The target is a type II toxin-antitoxin system RelE/ParE family toxin from Chloroflexota.

Target sequence: MTYSIKLSTSVTDSLKQLDKRLLQRVLKKIKWLSENFEKTKQVQLTGPYSGLYKYRIGNYRLIYSIDHTEKVIFVAYFAHRSDAYKKH

Starting nanobody, numbered sequentially like the target: QVQLQESGGGLVQAGGSLRLSCAASGITVIGKSLAWYRQTPGKQRERIAIIHPLGFTFYVDSVKGRFTISRDDAKNTMYLQMNSLIPEDTAVYYCNLQDQKGNGYEDFWGRGTQVTVSS

Structure prediction before any mutation:
């Protein structure tokens, strides 16, 4: 395991609102991302926000940034795919 | 060409405040991670604060509660508000922009600005 995960308060609050099955799926995907970060290609957002990354979970997306110095994946946003980052 | 230019350094008495600015040209700060580093003679440069593209911030313990990093993407500038300064804060302060590409990145650095805190 080479990268750790930090969640924004917004993400933590959003996760508390999920039903149990969806929450388990999201947590599993976040764990997978942290364990496999260096082995997989990360998908950047397009346009001016190309310093941010996305990871799809069903109809939802995680939006995250990477701190390469401290090896931290900071999950900034968890939202339905249609609501994320209208300003790119 | 990418340039980062720090300003706002100087001499200040302990307990005082300074505000540092870092203006970027040749690259937009939108969508980039920005950070402040500092270096004292004989020591390694240390990152003291980082602000992510959406405005989330992290600080090292020695400055937490006293320093505030911020960004103004419209002005292509970031700031460091330094309050309750102590002599141990004396250092050259550098701004940093990290441009992320895939799993990699490129760092850009300012030339540094001296902050001296007298007792």
């Amino acid at each position: 395991m080479t990268y750790s995960i930090k969640l924004s308060t917004s993400v933590t609050d959003s996760l508390k609102q999920l039903d149990k099955r969806l929450l388990q799926r999201v947590l599993k995907k976040i764990k997978w991302l942290s364990e496999n970060f260096e082995k997989t290609k990360q998908v950047q957002l397009t346009g001016p926000y190309s310093g941010l990354y996305k990871y799809r979970i069903g109809n939802y997306r995680l939006i995250y940034s990477i701190d390469h110095t401290e090896k931290v994946i900071f999950v900034a946003y968890f939202a339905h795919r249609s609501d994320a980052y209208k300003k790119h | 060409q990418v340039q980062l230019q720090e300003s706002g350094g100087g001499l200040v008495q302990a307990g005082g405040s300074l505000r540092l600015s870092c203006a970027a040209s040749g690259i937009t700060v939108i969508g980039k991670s920005l950070a402040w580093y500092r270096q004292t003679p004989g020591k390694q440069r240390e990152r003291i604060a980082i602000i992510h593209p959406l405005g989330f911030t992290f600080y090292v313990d020695s400055v937490k509660g006293r320093f505030t990093i911020s960004r103004d993407d419209a002005k292509n500038t970031m700031y460091l508000q330094m309050n309750s300064l102590i002599p141990e804060d004396t250092a050259v302060y550098y701004c940093n922009l990290q441009d992320q590409k895939g799993n990699g990145y490129e760092d850009f650095w300012g030339r540094g600005t001296q902050v001296t805190v007298s007792s």

All structures and binding effects here are computed rather than measured, so they may be mistaken.

## Variant 1: CDR2 and CDR3

With the binder replacements L54->G, Q100->H and K101->R, the modelled interface improves greatly. L54 lay against target L52, which glycine only grazes. H100 keeps the backbone hydrogen bond to target Q44 but rests on target G51, giving up the glutamine's contacts with target Y53, I66 and H68. R101, like the lysine, makes little contact.

Elsewhere, binder H52 switches its hydrogen bond from target S65 to D67, and binder R47 gains a salt bridge to target E70. Removing the leucine may let CDR2 settle differently, but no single replacement can take the credit. This variant becomes the template, the design on which further replacements are made.

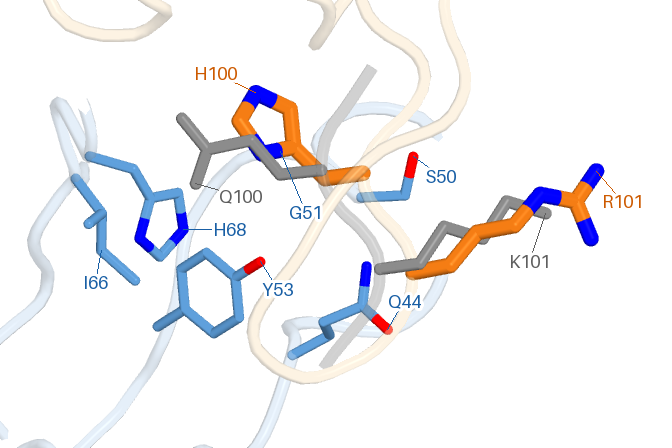
Q100->H and K101->R near target Q44, G51, Y53 and H68, with old side chains gray, new ones orange and target residues blue. In every panel, a dashed line is a polar contact in that particular model; the text counts only contacts that most of the models share.

## Variant 2: positions 31, 58 and 103

Combining G31->A, F58->L and N103->D gives a variant that scores below the template. A31 keeps the backbone hydrogen bond to target G51 and adds packing on target Y49 and L52, while L58 trades target V72 for F74. The clearest loss is at binder position 103. Asparagine bonded to the backbone of target T40 and Q42, whereas aspartate finds no lasting partner. Its side chain cannot donate hydrogen bonds, which may contribute to the drop.

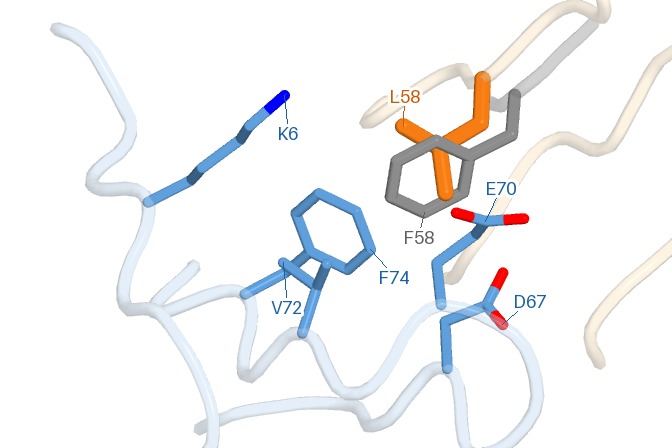
F58->L beside target D67, E70, V72 and F74.

## Variant 3: positions 32, 54 and 58

The modelled interface deteriorates sharply with K32->Y, G54->T and F58->L, and the binder can no longer be placed reliably. In the template, K32 only brushes target S50, and G54 lies close to target L52, F74 and A76. F58->L still allowed a defined complex in variant 2, so added bulk at 32 or 54 is a plausible cause.

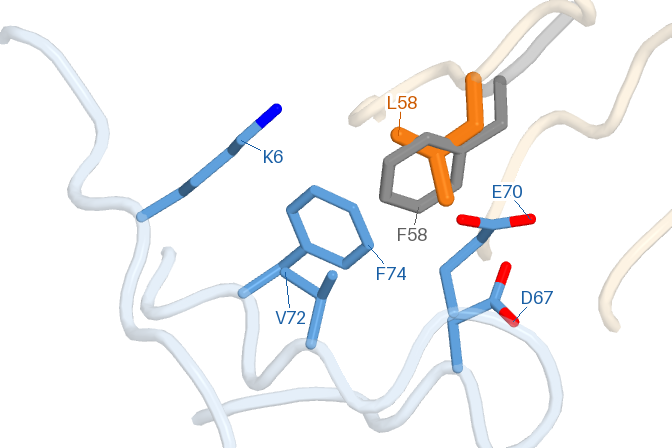
F58->L with target K6, D67, E70, V72 and F74.

## Variant 4: positions 53, 100 and 104

P53->S, H100->N and G104->D together score below the template. The binder shifts, and S53 bonds to the backbone of target P48 and S50 but loses the proline's contacts with target L52 and S65. N100 bonds to target Y53, I66 and H68, while D104 hardly reaches the target. Binder G31 loses its backbone bond to target G51. New hydrogen bonds apparently do not make up for the disturbed fit.

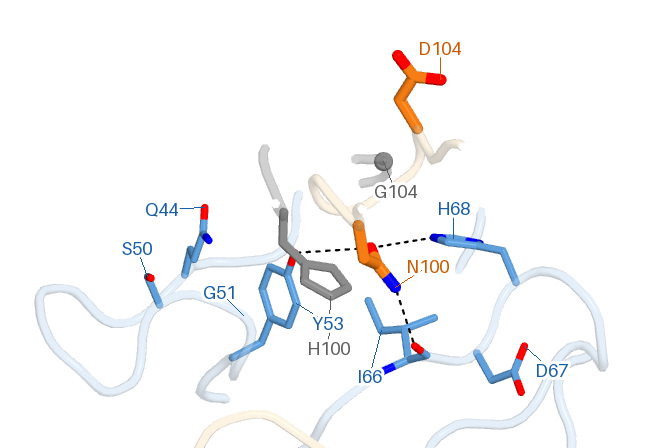
H100->N and G104->D near target Q44, Y53, I66 and H68.

## Variant 5: position 55

On its own, G55->D makes the modelled interface deteriorate. Neither residue has a steady contact with the target, so the effect is presumably indirect. Glycine permits backbone angles that other residues find costly, and replacing it may reshape the CDR2 turn. Contacts do move elsewhere: binder F56 reaches target L7 and V75, while binder I30 leaves target P48.

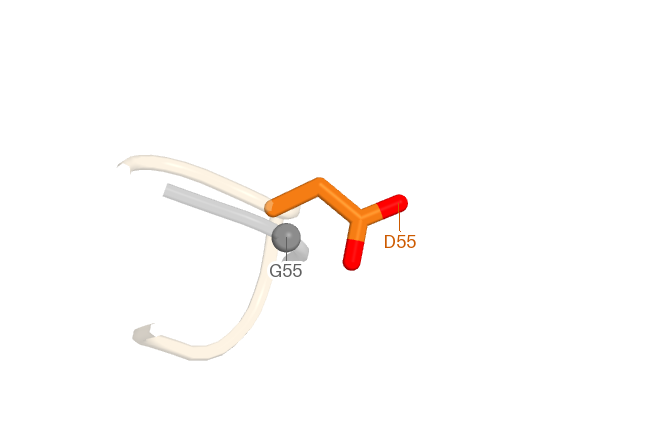
G55->D, with no target residue near enough to be drawn.

## Variant 6: positions 31, 56 and 58

A variant carrying G31->I, F56->I and F58->H scores far below the template, and its position on the target is uncertain. G31 made a backbone bond with target G51, a close approach that a branched side chain could obstruct. The two phenylalanines covered the target strand surface around V72 and F74, and both give way to smaller residues. Any of these changes could be responsible.

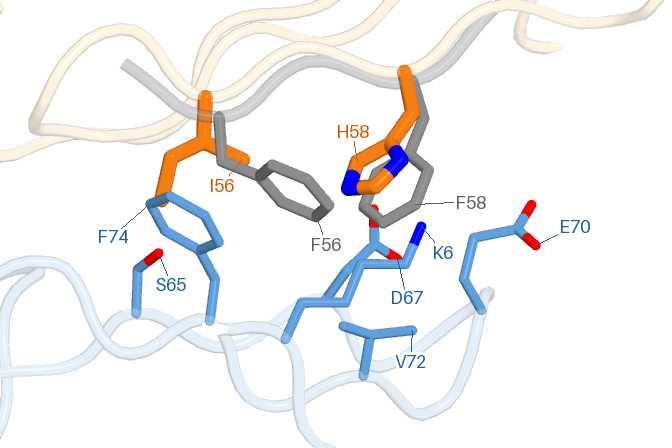
F56->I and F58->H laid onto the template's pose, near target K6, D67, E70, V72 and F74.

## Variant 7: positions 53, 58 and 101

After P53->M, F58->H and R101->E, the modelled interface deteriorates severely, leaving no trustworthy arrangement to inspect. The compact P53 sat against target G51 and L52, where a long, flexible methionine may fit poorly. The variant also makes binder position 58 more polar and reverses the charge at 101, so the cause remains open.

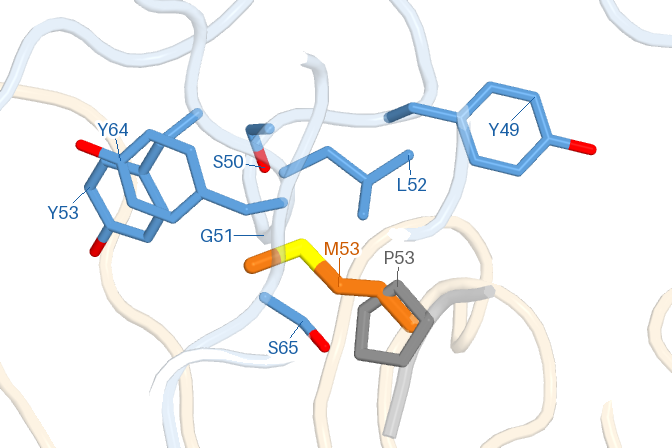
P53->M laid onto the template's pose, beside target G51, L52 and S65.

## Variant 8: positions 30 and 101

The pair I30->V and R101->L scores far below the template, with no dependable binding geometry. I30 lay on the rings of target P48 and Y49, which the shorter valine may cover less well. R101 only skimmed target Q44, but leucine puts a hydrophobic group at a probably exposed position. The two effects cannot be separated.

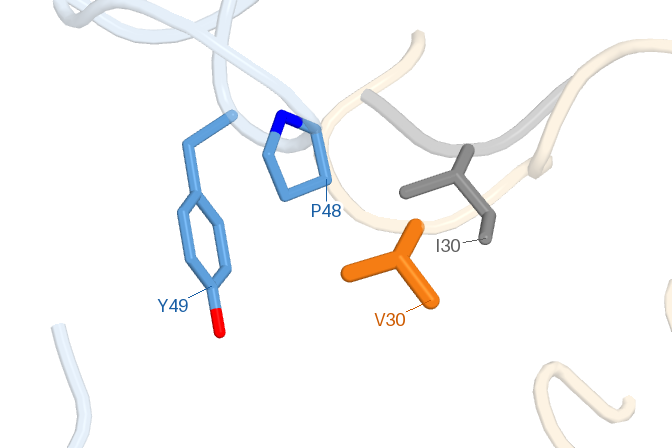
I30->V next to target P48 and Y49.

## Variant 9: position 53

With P53->S alone, the modelled interface deteriorates greatly and the docking becomes uncertain. Proline packed against target G51 and L52, with its backbone bonded to target S65. Its ring offers a nonpolar surface and restrains the loop, and serine does neither. The same replacement was less damaging in variant 4, where it came with other changes and the binder sat differently.

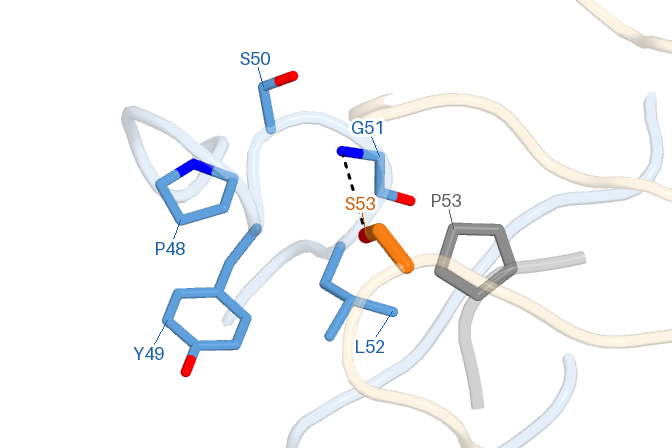
P53->S beside the target loop from P48 to L52.

## Variant 10: positions 31, 58 and 99

G31->I, F58->Q and D99->N put the variant far below the template in score. No convincing complex emerges, so only the old contacts offer clues. As in variant 6, isoleucine may crowd the backbone pairing with target G51. Glutamine removes the aromatic ring lying on target V72, and D99 had only a marginal contact with target S50.

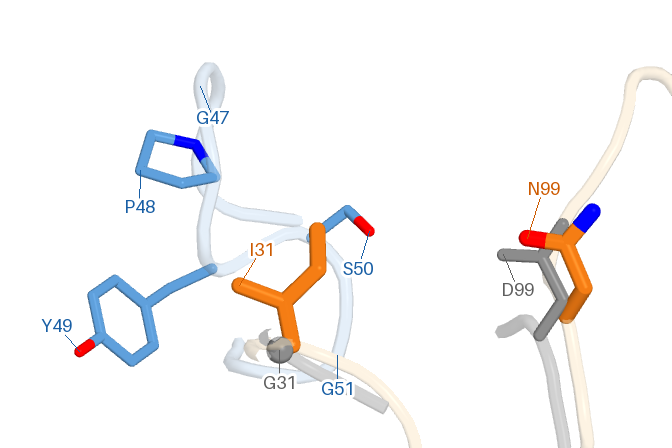
G31->I and D99->N laid onto the template's pose, by target P48, Y49, S50 and G51.

## Variant 11: positions 54, 58 and 101

Introducing G54->Y, F58->W and R101->L causes a steep deterioration of the modelled interface, and the binder's placement is unresolved. Tyrosine adds a large ring near target L52, F74 and A76, and tryptophan enlarges the one against target D67, E70 and V72. Crowding is plausible, although R101->L also appeared in variant 8 and could contribute.

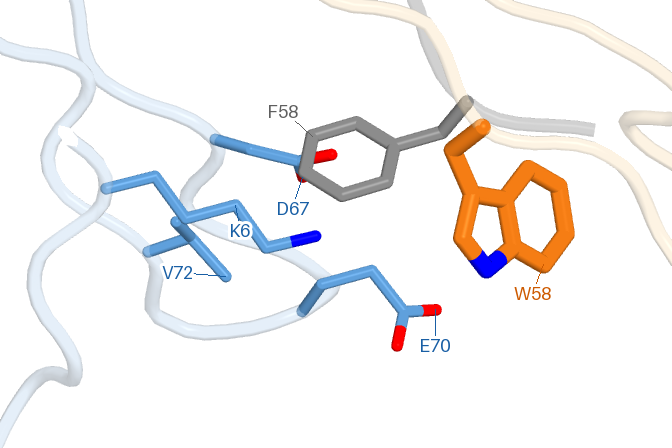
F58->W near target K6, D67, E70 and V72.

## Variant 12: position 56

The single replacement F56->Y scores above the template. Tyrosine lies on the same target residues as phenylalanine: K6, V72 and F74. Its hydroxyl might suit the polar edge of this hydrophobic patch, but no new hydrogen bond appears and the contacts do not explain the gain. Binder R47 even loses its salt bridge to target E70, suggesting that this pairing is dispensable. Y56 is carried into the new template.

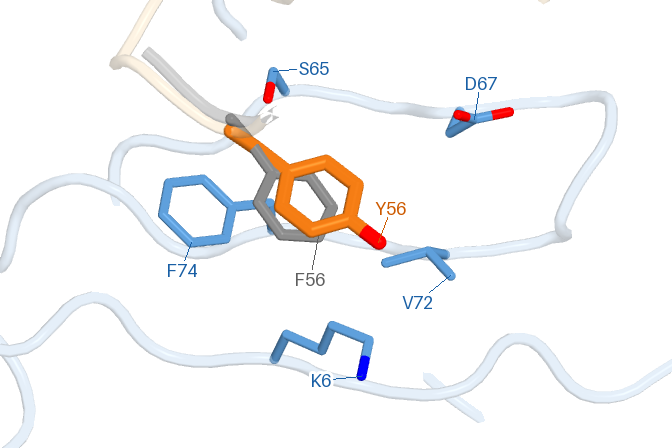
F56->Y against target K6, V72 and F74.

## Variant 13: positions 56, 58 and 102

Y56->F, F58->L and G102->D leave the modelled interface about level with the template. F56 now lies on target F74, V75 and A76, and L58 adds contacts with target D67 and F74. D102 loses the glycine's backbone bonds to target Q44 and Y53, while binder I30 and G31 let go of the target loop. Gains and losses may cancel, and the template stays.

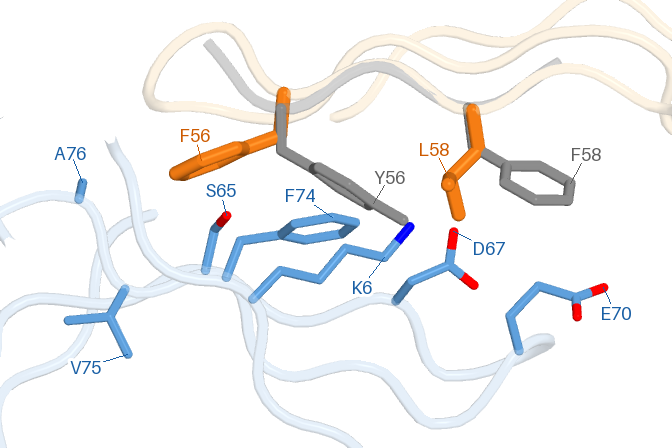
Y56->F and F58->L near target D67, E70, F74, V75 and A76.

## Variant 14: position 53

P53->T scores far below the template, with no credible placement of the binder. Threonine is close to proline in size, but it is polar and leaves the backbone freer. Together with variant 9, this suggests that a small side chain is not enough against target G51 and L52, and that the proline ring itself matters.

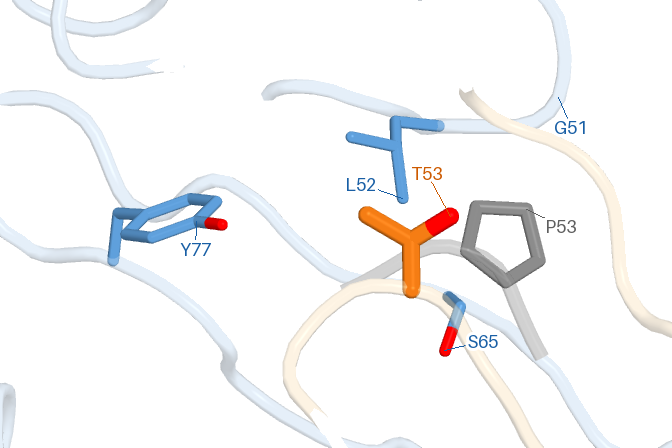
P53->T beside target G51, L52, S65 and Y77.

## Variant 15: positions 30 and 56

When I30->S accompanies Y56->F, the modelled interface deteriorates drastically and the complex is poorly defined. Restoring F56 merely recreates variant 1, which had a well-defined interface, so the comparison points to I30->S. A small polar serine probably cannot replace isoleucine's hydrophobic packing on target P48 and Y49.

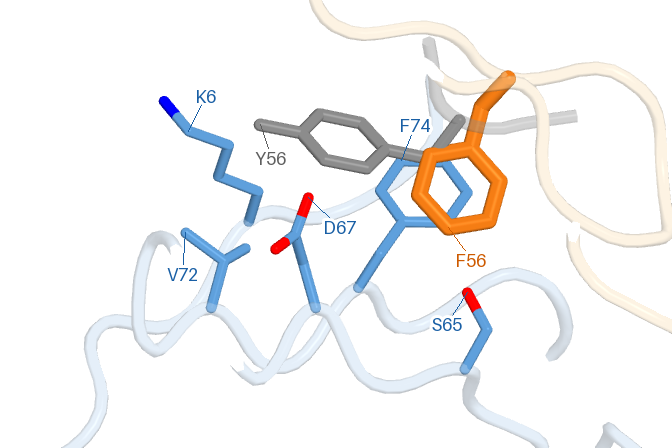
Y56->F laid onto the template's pose, near target K6, V72 and F74.

## Variant 16: positions 56 and 102

The modelled interface improves with Y56->M and G102->D. Methionine leaves target K6 but stays on V72 and F74, so a flexible hydrophobic chain can apparently stand in for a ring. D102 gives up the backbone bonds to target Q44 and Y53 and makes almost no contact itself.

In CDR1, binder T28 takes over from I30 on target P48, and binder K32 bonds to that proline's backbone. Neither replacement is tested alone, so the gain belongs to the pair, and both enter the template.

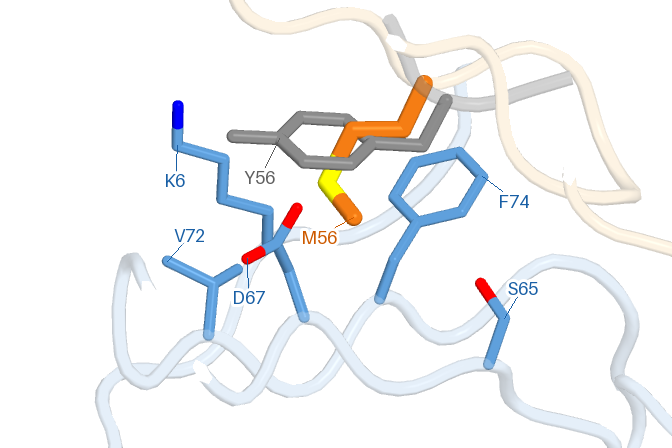
Y56->M with target K6, V72 and F74.

## Variant 17: positions 52, 53 and 101

Together, H52->Y, P53->S and R101->T score far below the template. The binder adopts a different orientation, in which Y52 abandons the histidine's hydrogen bond to target D67 for contacts with target G51, L52 and S65. S53 only grazes target G47 and P48. In this template R101 bonds to the backbone of target L45 and G47, whereas the short threonine holds no contact. Losing the proline was costly even on its own, so the other replacements are hard to judge.

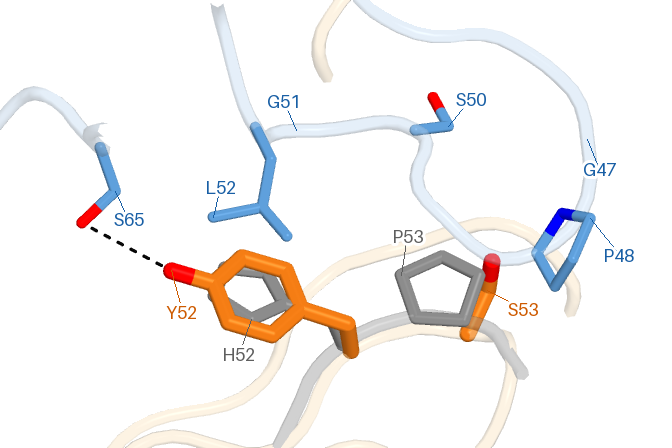
H52->Y and P53->S, with the old binder laid onto the new pose, near target P48, G51, L52 and S65.

## Variant 18: positions 30 and 55

With I30->S and G55->D, the modelled interface deteriorates heavily. Serine loses the packing on target Y49, and D55 has no stable partner. Binder T28, G31 and K32 also lose their contacts with target P48 and G51, suggesting that I30 helps seat all of CDR1. G55->D was unfavorable alone and may add to the damage.

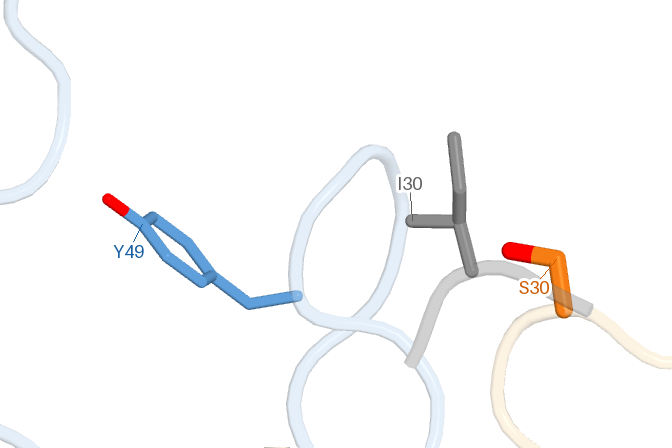
I30->S beside target Y49.

## The resulting design

Variant 16 is the best design overall. It scores far above the starting nanobody, with a confidently predicted interface, and carries L54->G, F56->M, Q100->H, K101->R and G102->D.

Final sequence: QVQLQESGGGLVQAGGSLRLSCAASGITVIGKSLAWYRQTPGKQRERIAIIHPGGMTFYVDSVKGRFTISRDDAKNTMYLQMNSLIPEDTAVYYCNLQDHRDNGYEDFWGRGTQVTVSS

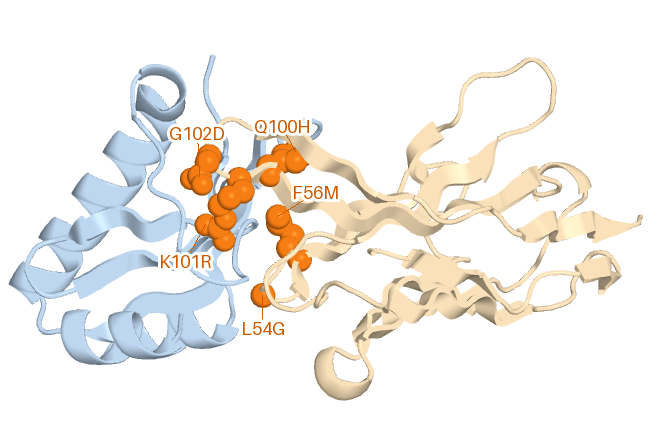
The final complex, with the target pale blue, the binder pale orange and the side chains that differ from the start as orange spheres.

## What the predictions favor

On the target loop from P48 to L52, the predictions favor nonpolar packing and close backbone contact. Binder I30 covers target Y49, G31 pairs with target G51, and P53 rests on target G51 and L52. Proline at 53 and a sizeable hydrophobic residue at 30 have the clearest support. Glycines at 54 and 55 appear to suit the CDR2 turn, although only 55 is tested alone.

On the target strands, V72 and F74 call for a hydrophobic partner at binder position 56: tyrosine scores above phenylalanine, and methionine does well alongside D102. Binder F58 extends this cover, and none of the combinations replacing it scores higher. Target D67 takes a hydrogen bond from binder H52 and a salt bridge from binder R47. In CDR3, binder D99 bonds to target S50, the H100 backbone to target Q44, and the long, basic R101 to the backbone of target L45 and G47.

The predictions disfavor serine or threonine at binder position 53, serine at 30 and aspartate at 55. On weaker evidence from combined replacements, they also argue against bulk at 31 or 54, polar residues at 58 and giving up the positive charge at 101.